The starting design was a nanobody set against a largely helical surface of a molecular chaperone from Eubacteriales, and the target sequence may represent just one domain of that protein. All structures and binding effects described here were computed, and none was measured.

Target sequence: MEDRVTLQKETMQELLSYSDNLIPALQTLIEELRHNVQEDTPDFLNEVITGINWEIEVYNQCVDLINEKTSYIDKKAMITAVKNLGFSLTSGNQEMVADCLEGDFLPFLNKLALACKMVLE

Starting nanobody: QVQLVESGGGLVQPGGSLRLSCVDSRSRISLRRANWYRQAPGKERELVAALGAYGDTKYADSVKGRFTISRDNAKNTVYLQMRDLKPEDTAVYYCNLIPEGSSEDGPWGQGTQVTVSS

Residues are numbered sequentially along each chain, with no antibody numbering scheme. Most of the binder's contacts came from CDR1. Its R26 hydrogen-bonded to target Q38 and formed a salt bridge with target D40, while R28 paired with target E32 and D40 and lay against F44. Binder S30 touched target N21 and hydrogen-bonded to its backbone. Binder L31 sat among target Y18, N21, L22, A25, E47 and V48, and R32 formed a salt bridge with that same E47.

In CDR2, binder A53 rested on target Y18 and made a backbone hydrogen bond to N21, while Y54 lay against target E14, Y18 and W54. From the framework, binder N73 hydrogen-bonded to target N21 and the backbone of D20. Each round tested a binder mutation on the running best, which at first was this design.

Round 1 introduced Y54K in CDR2, and predicted affinity increased. The lysine lay against target E14, Y18 and W54, just as the tyrosine had, so the contacts alone did not explain the gain. A positive charge may suit this acidic target, although no salt bridge appeared. The mutant became the running best.

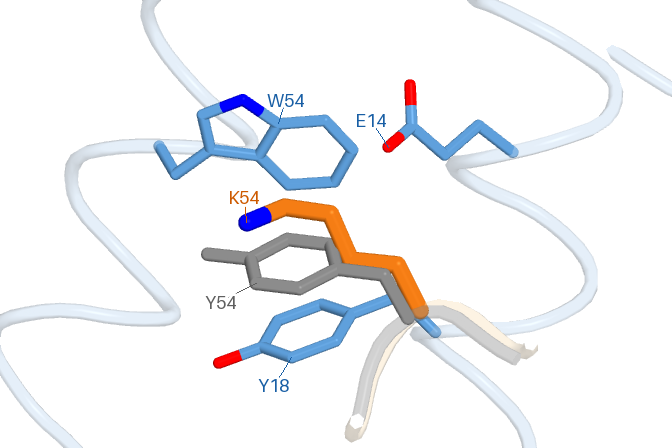
Y54K beside target E14, Y18 and W54, with the old side chain in gray, the new one in orange and the target's residues in blue. These views use one predicted model apiece and draw its polar contacts as dashes; only those that persist from model to model count as bonds in the text.

In round 2, R28K in CDR1 made predicted affinity fall sharply. The arginine had bridged target E32 and D40 while resting on F44, but the lysine variant could not be placed reliably on the target. Charge alone was evidently not enough, perhaps because arginine's broad, flat guanidinium group can span two carboxylates more readily than lysine's amine. Arginine was retained.

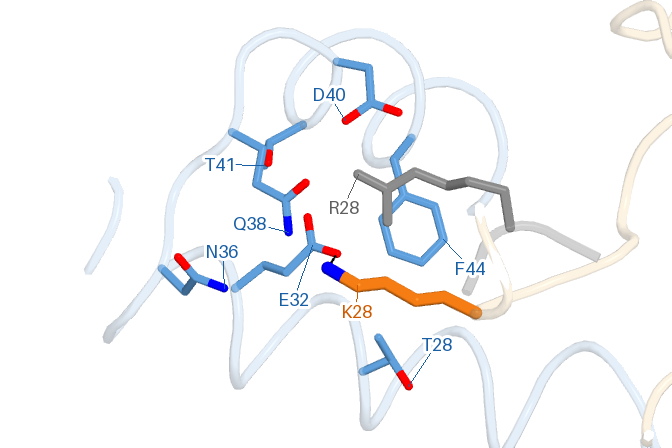
R28K with nearby target residues, including E32, D40 and F44.

Round 3 tested E104G in CDR3, which was predicted to be tolerated, with essentially no change in affinity. Neither side chain made lasting contact with the target, which probably explains the indifference. Elsewhere, binder N73 lost its hydrogen bond to the backbone of target D20 at no apparent net cost. The mutation was not carried forward.

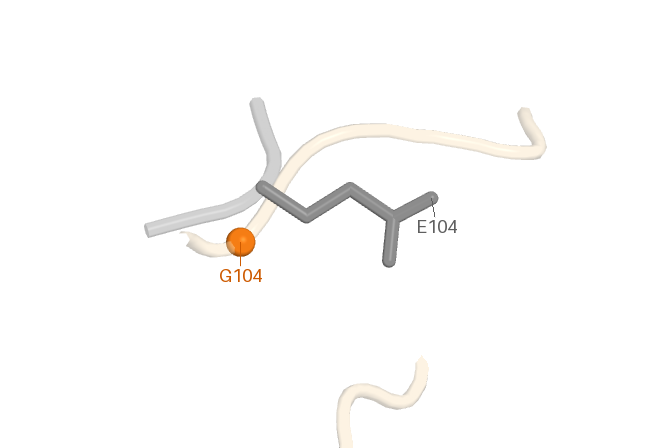
E104G, with no target residue near enough to be drawn.

With L31Y in CDR1, round 4 produced a much poorer predicted binder. The leucine had been surrounded by target Y18, N21, L22, A25, E47 and V48, whereas the tyrosine variant had no dependable binding arrangement. A large ring ending in a hydroxyl probably did not fit this partly hydrophobic pocket. The running best was unchanged.

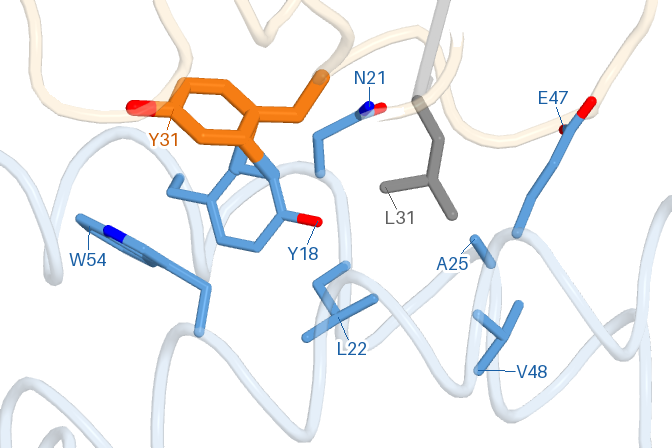
L31Y among target residues including Y18, L22, A25 and V48.

Round 5 brought S30Y in CDR1, and predicted affinity rose. The serine's contacts had been confined to target N21. The tyrosine gave these up, spread over target P24, A25, T28 and F44, and hydrogen-bonded to T28. Covering this mostly nonpolar patch while satisfying the hydroxyl seems to have outweighed the losses, which included binder K54's contact with target E14. Y30 joined K54 in the running best.

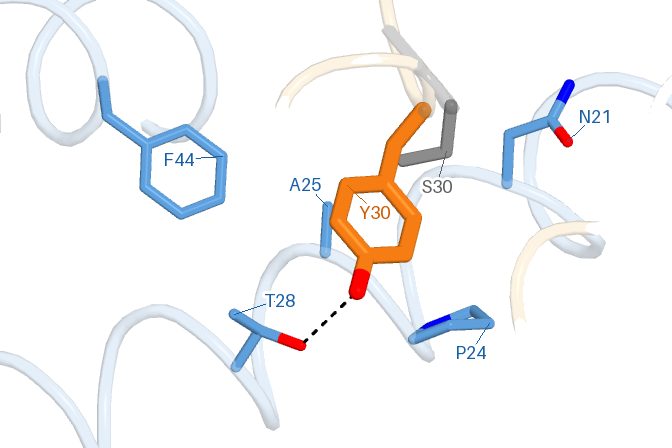
S30Y alongside target N21, P24, A25, T28 and F44.

In round 6, Y30W decreased predicted affinity. The tryptophan still covered target P24, A25 and T28 and also touched N21, but it lacked the tyrosine's hydrogen bond to T28 and its contact with F44. Ring shape and the placement of the polar group thus appeared to matter more than aromatic size. Tyrosine stayed.

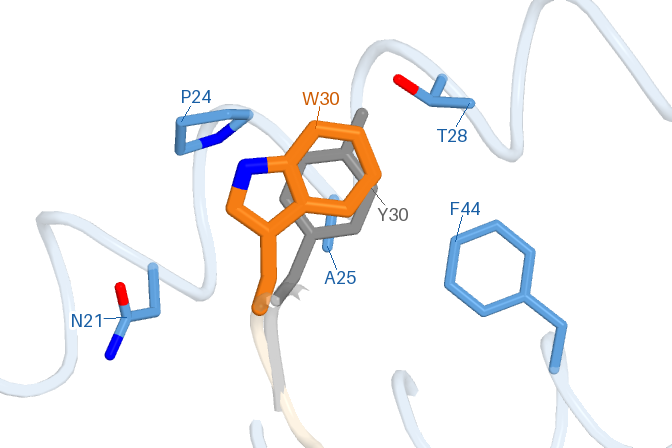
Y30W near target N21, P24, A25, T28 and F44.

Round 7 tried L31I, which was predicted to be severely damaging. The isoleucine kept target L22, E47 and V48 and picked up F44, but lost Y18, N21 and A25. Next door, binder Y30 left target T28 and F44 and came against N21. Isoleucine is the same size as leucine but branches closer to the backbone, which may have reseated this stretch of the loop. The mutation was discarded.

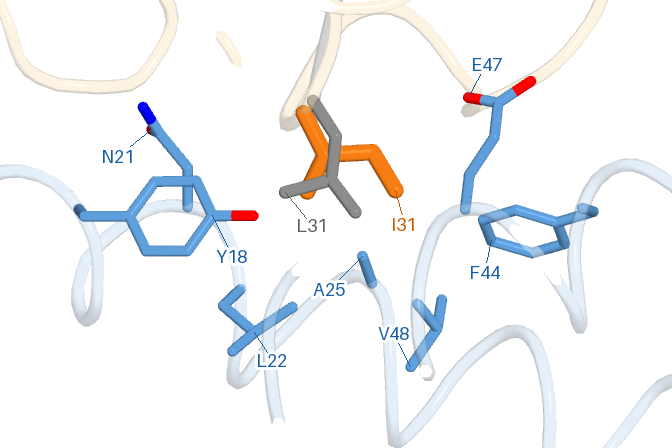
L31I among target residues including Y18, L22, F44, E47 and V48.

Predicted affinity fell when round 8 introduced G55P in CDR2. The glycine had made no sustained target contact, and the proline only grazed target S17. Meanwhile, binder Y30 no longer packed against target T28 and F44. Proline allows far fewer backbone conformations than glycine, so it may have reshaped CDR2 and shifted how the nanobody sat. Glycine was kept.

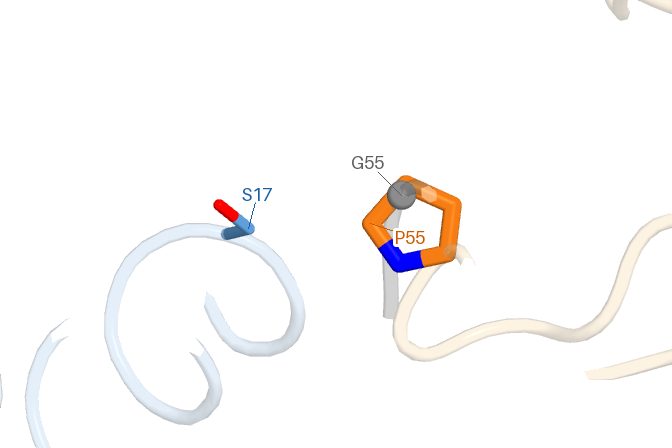
G55P next to target S17.

Round 9 tested Y30D, and predicted affinity decreased steeply. The tyrosine's packing on target P24, A25, T28 and F44 and its hydrogen bond to T28 gave way to faint contact with N21 and A25. Binder R26 also switched its salt bridge from target D40 to E39. A short, negatively charged side chain was presumably ill suited to a mostly nonpolar patch on an acidic protein. The running best stood.

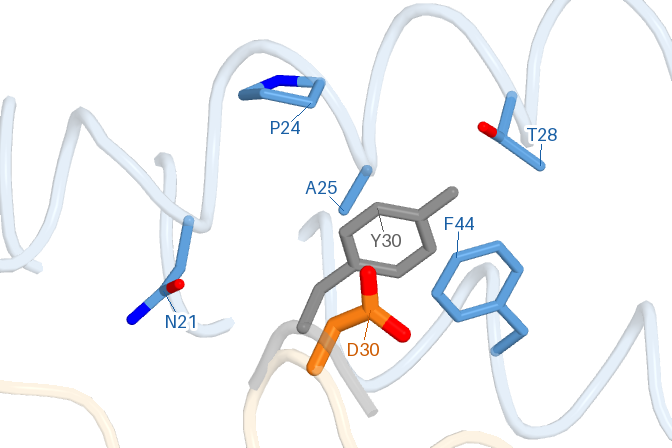
Y30D with target N21, P24, A25, T28 and F44.

R28S, in round 10, gave a far poorer predicted binder. The serine still touched target F44 but could not replace the arginine's salt bridges to E32 and D40. Binder R26 gained a salt bridge to target E32 and packed against D40, while binder Y30 lost its packing on target T28 and F44 and touched N21. A neighbouring arginine apparently could not make up for the missing one, and the mutation was dropped.

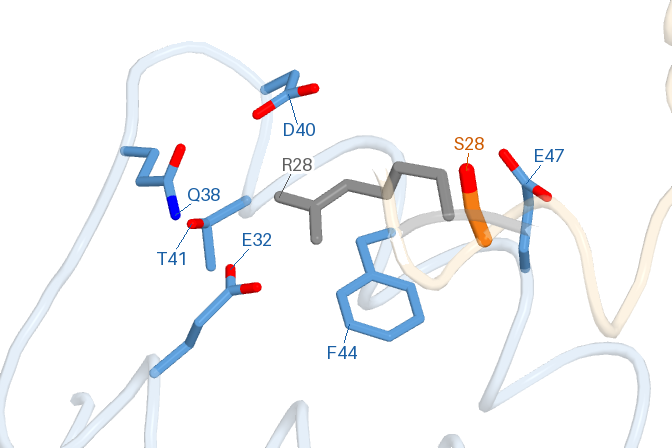
R28S near target residues including E32, D40 and F44.

In round 11, Y30L was predicted to be strongly damaging. The leucine kept target P24 and A25, and it touched N21 and made a backbone hydrogen bond to it, but it reached neither T28 nor F44. Hydrophobicity seemed insufficient without the tyrosine's length and hydroxyl. Y30 was retained.

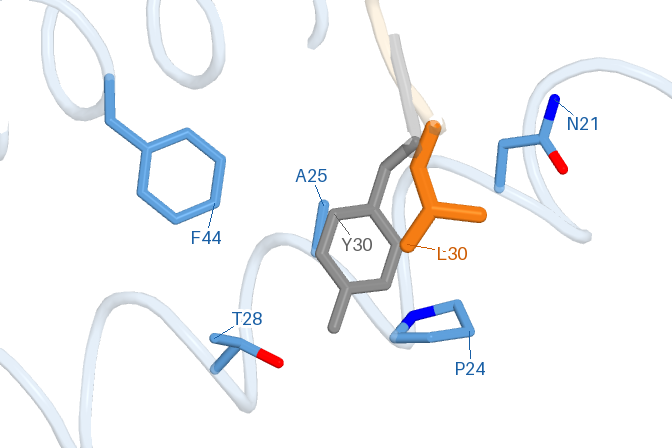
Y30L beside target N21, P24, A25, T28 and F44.

Round 12 tried Y30T, and predicted affinity dropped a long way. The threonine contacted only target N21, through packing and a backbone hydrogen bond, and left the tyrosine's whole patch uncovered. It did carry a hydroxyl, but probably on too short a side chain to reach target T28. The running best did not change.

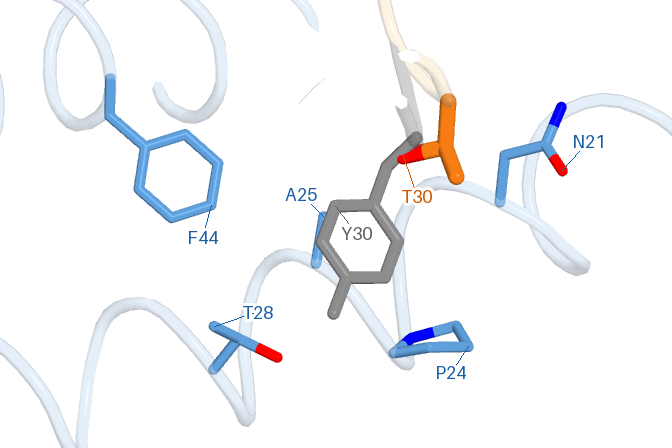
Y30T with target N21, P24, A25, T28 and F44.

With R32L in CDR1, round 13 yielded a poorer predicted binder. The arginine had both lain against target E47 and formed a salt bridge with it, while the leucine merely brushed that glutamate. Binder R28 gained packing on target E32, but this apparently did not offset the lost charge pair. The mutation was set aside.

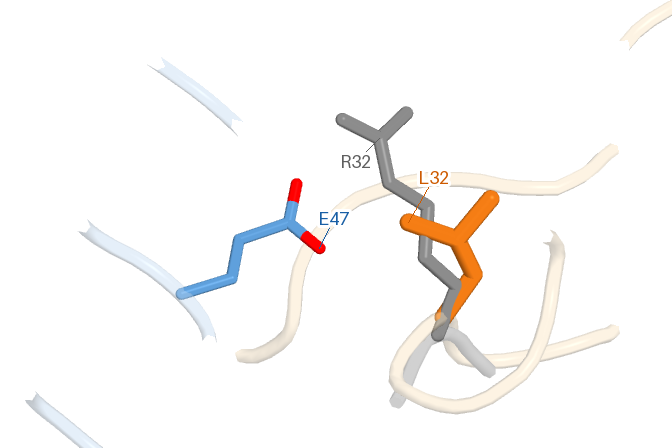
R32L next to target E47.

Round 14 introduced I29F in CDR1, and predicted affinity decreased greatly. Neither residue was in steady contact with the target. However, the adjacent binder Y30 lost its hydrogen bond to target T28 and its packing on T28 and F44, and touched N21 instead. The isoleucine may support the loop's shape in a way that a bulkier ring could not. It stayed in place.

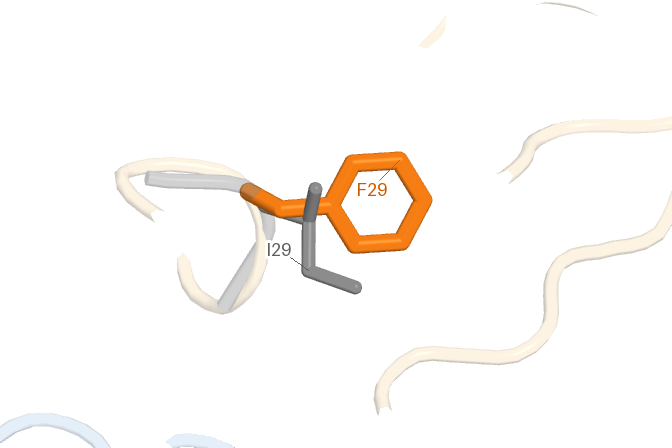
I29F, with no target residue within drawing range.

In round 15, S27R in CDR1 was predicted to be advantageous. The serine had only skimmed target F44, whereas the arginine lay against target T28 and hydrogen-bonded to it. Binder K54 also regained its contact with target E14. The new residue formed no salt bridge, so its benefit plausibly came from having the reach to engage target T28 alongside binder Y30. R27 was carried forward with Y30 and K54.

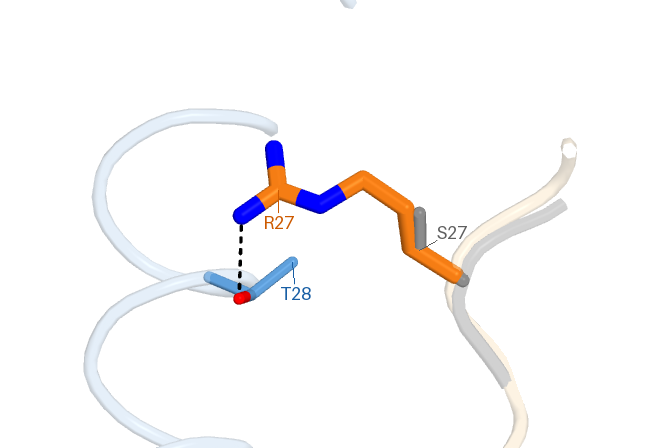
S27R beside target T28.

Round 16 tested R32Y, which lowered predicted affinity substantially. The tyrosine packed against target F44 and E47 and hydrogen-bonded to the backbone of F44, but the salt bridge to E47 was gone. Binder R27 also lost its hold on target T28, and binder K54 its contact with target E14. As with leucine, a neutral side chain seemed unable to replace the charge pair, and here the disturbance spread further. Arginine remained.

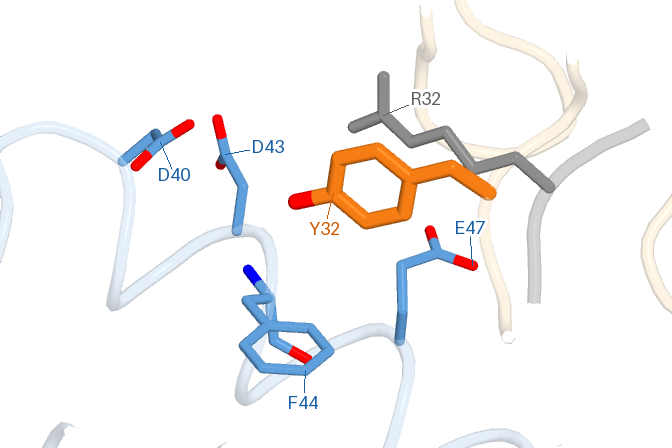
R32Y near target D40, D43, F44 and E47.

Predicted affinity fell heavily with R28F in round 17. The phenylalanine rested on target F44 and E47, giving up the salt bridges to E32 and D40. Binder R27 took over those bridges and touched target F44, but it abandoned target T28, to which binder Y30 also lost its hydrogen bond. The acidic pair was therefore satisfied, seemingly at the expense of the neighbouring site. The mutation was not adopted.

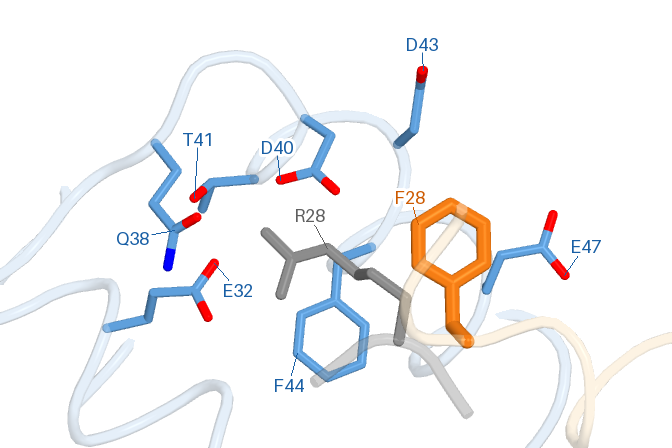
R28F among target residues including E32, D40, F44 and E47.

Round 18 tried R28L, and the result was a much poorer predicted binder. In place of the arginine's salt bridges and packing, the leucine made only glancing contact with target F44 and E47. Binder R27 again turned to target E32, D40 and F44 and lost its hydrogen bond to T28, while binder Y30 lost contact with that threonine altogether. Arginine at binder position 28 thus appeared to leave its neighbours free to engage target T28, and it was kept.

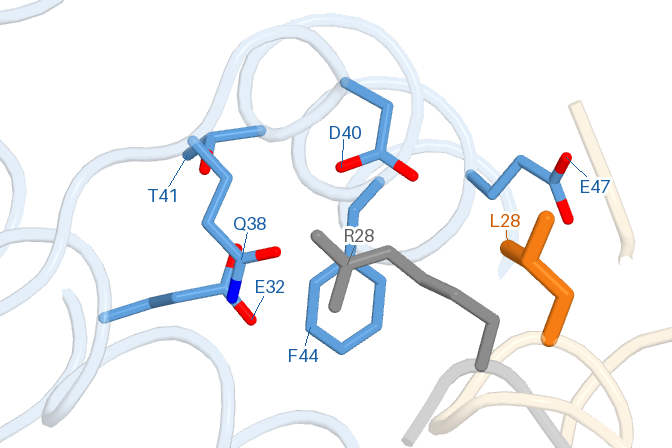
R28L among target residues including E32, D40, F44 and E47.

In round 19, L31E was predicted to be highly damaging. The leucine had filled the pocket lined by target Y18, N21, L22, A25, E47 and V48, and the glutamate variant yielded no trustworthy complex. Burying a carboxylate among nonpolar side chains and next to target E47 would probably be costly. The running best kept its leucine.

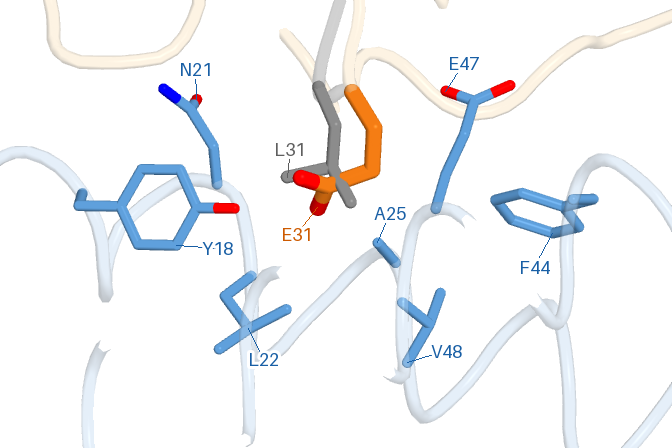
L31E overlaid on the earlier design's pose, with target residues including Y18, L22, E47 and V48.

The best design overall was the one from round 15, carrying S27R, S30Y and Y54K. It was a far better predicted binder than the starting nanobody, and its interface was modelled with confidence.

Final nanobody: QVQLVESGGGLVQPGGSLRLSCVDSRRRIYLRRANWYRQAPGKERELVAALGAKGDTKYADSVKGRFTISRDNAKNTVYLQMRDLKPEDTAVYYCNLIPEGSSEDGPWGQGTQVTVSS

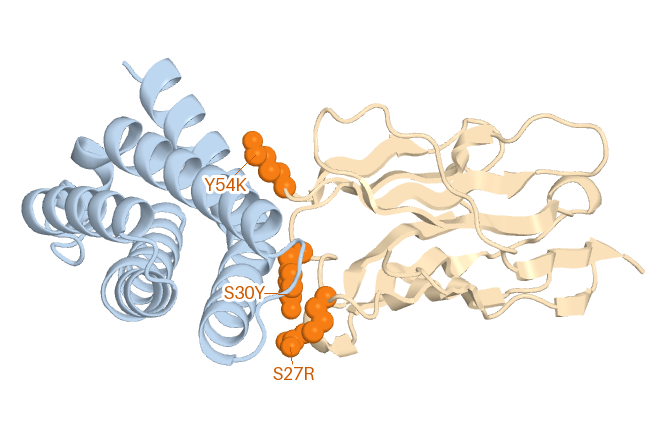
The whole final complex, with the target in pale blue, the binder in pale orange and the side chains that differ from the start as orange spheres.

Against this target, the predictions favored a CDR1 that combined closely fitted packing with well-placed arginines. Binder position 31 needed leucine for the pocket around target Y18, L22, A25 and V48, where a bulkier, differently branched or acidic residue was very costly. Position 30 did best with tyrosine, which covered target P24, A25 and F44 and hydrogen-bonded to T28. Tryptophan fell short there, and smaller side chains did too.

Binder position 28 called for arginine to bridge target E32 and D40, and even lysine was no substitute. Arginine was also preferred at position 32, opposite target E47, and at position 27, against target T28. In CDR2, lysine was favored over tyrosine at position 54, beside target E14, Y18 and W54. Binder R26, A53 and N73 contributed contacts too, but were never varied.

The predictions argued against trading the salt bridges of binder R28 or R32 for neutral packing, and against acidic residues at positions 30 and 31. They also cautioned against treating residues without target contacts as free to change, since phenylalanine at binder position 29 and proline at 55 each unsettled Y30. The best predicted binding came with leucine in the pocket, arginines facing the acidic residues, and binder R27 and Y30 together holding target T28.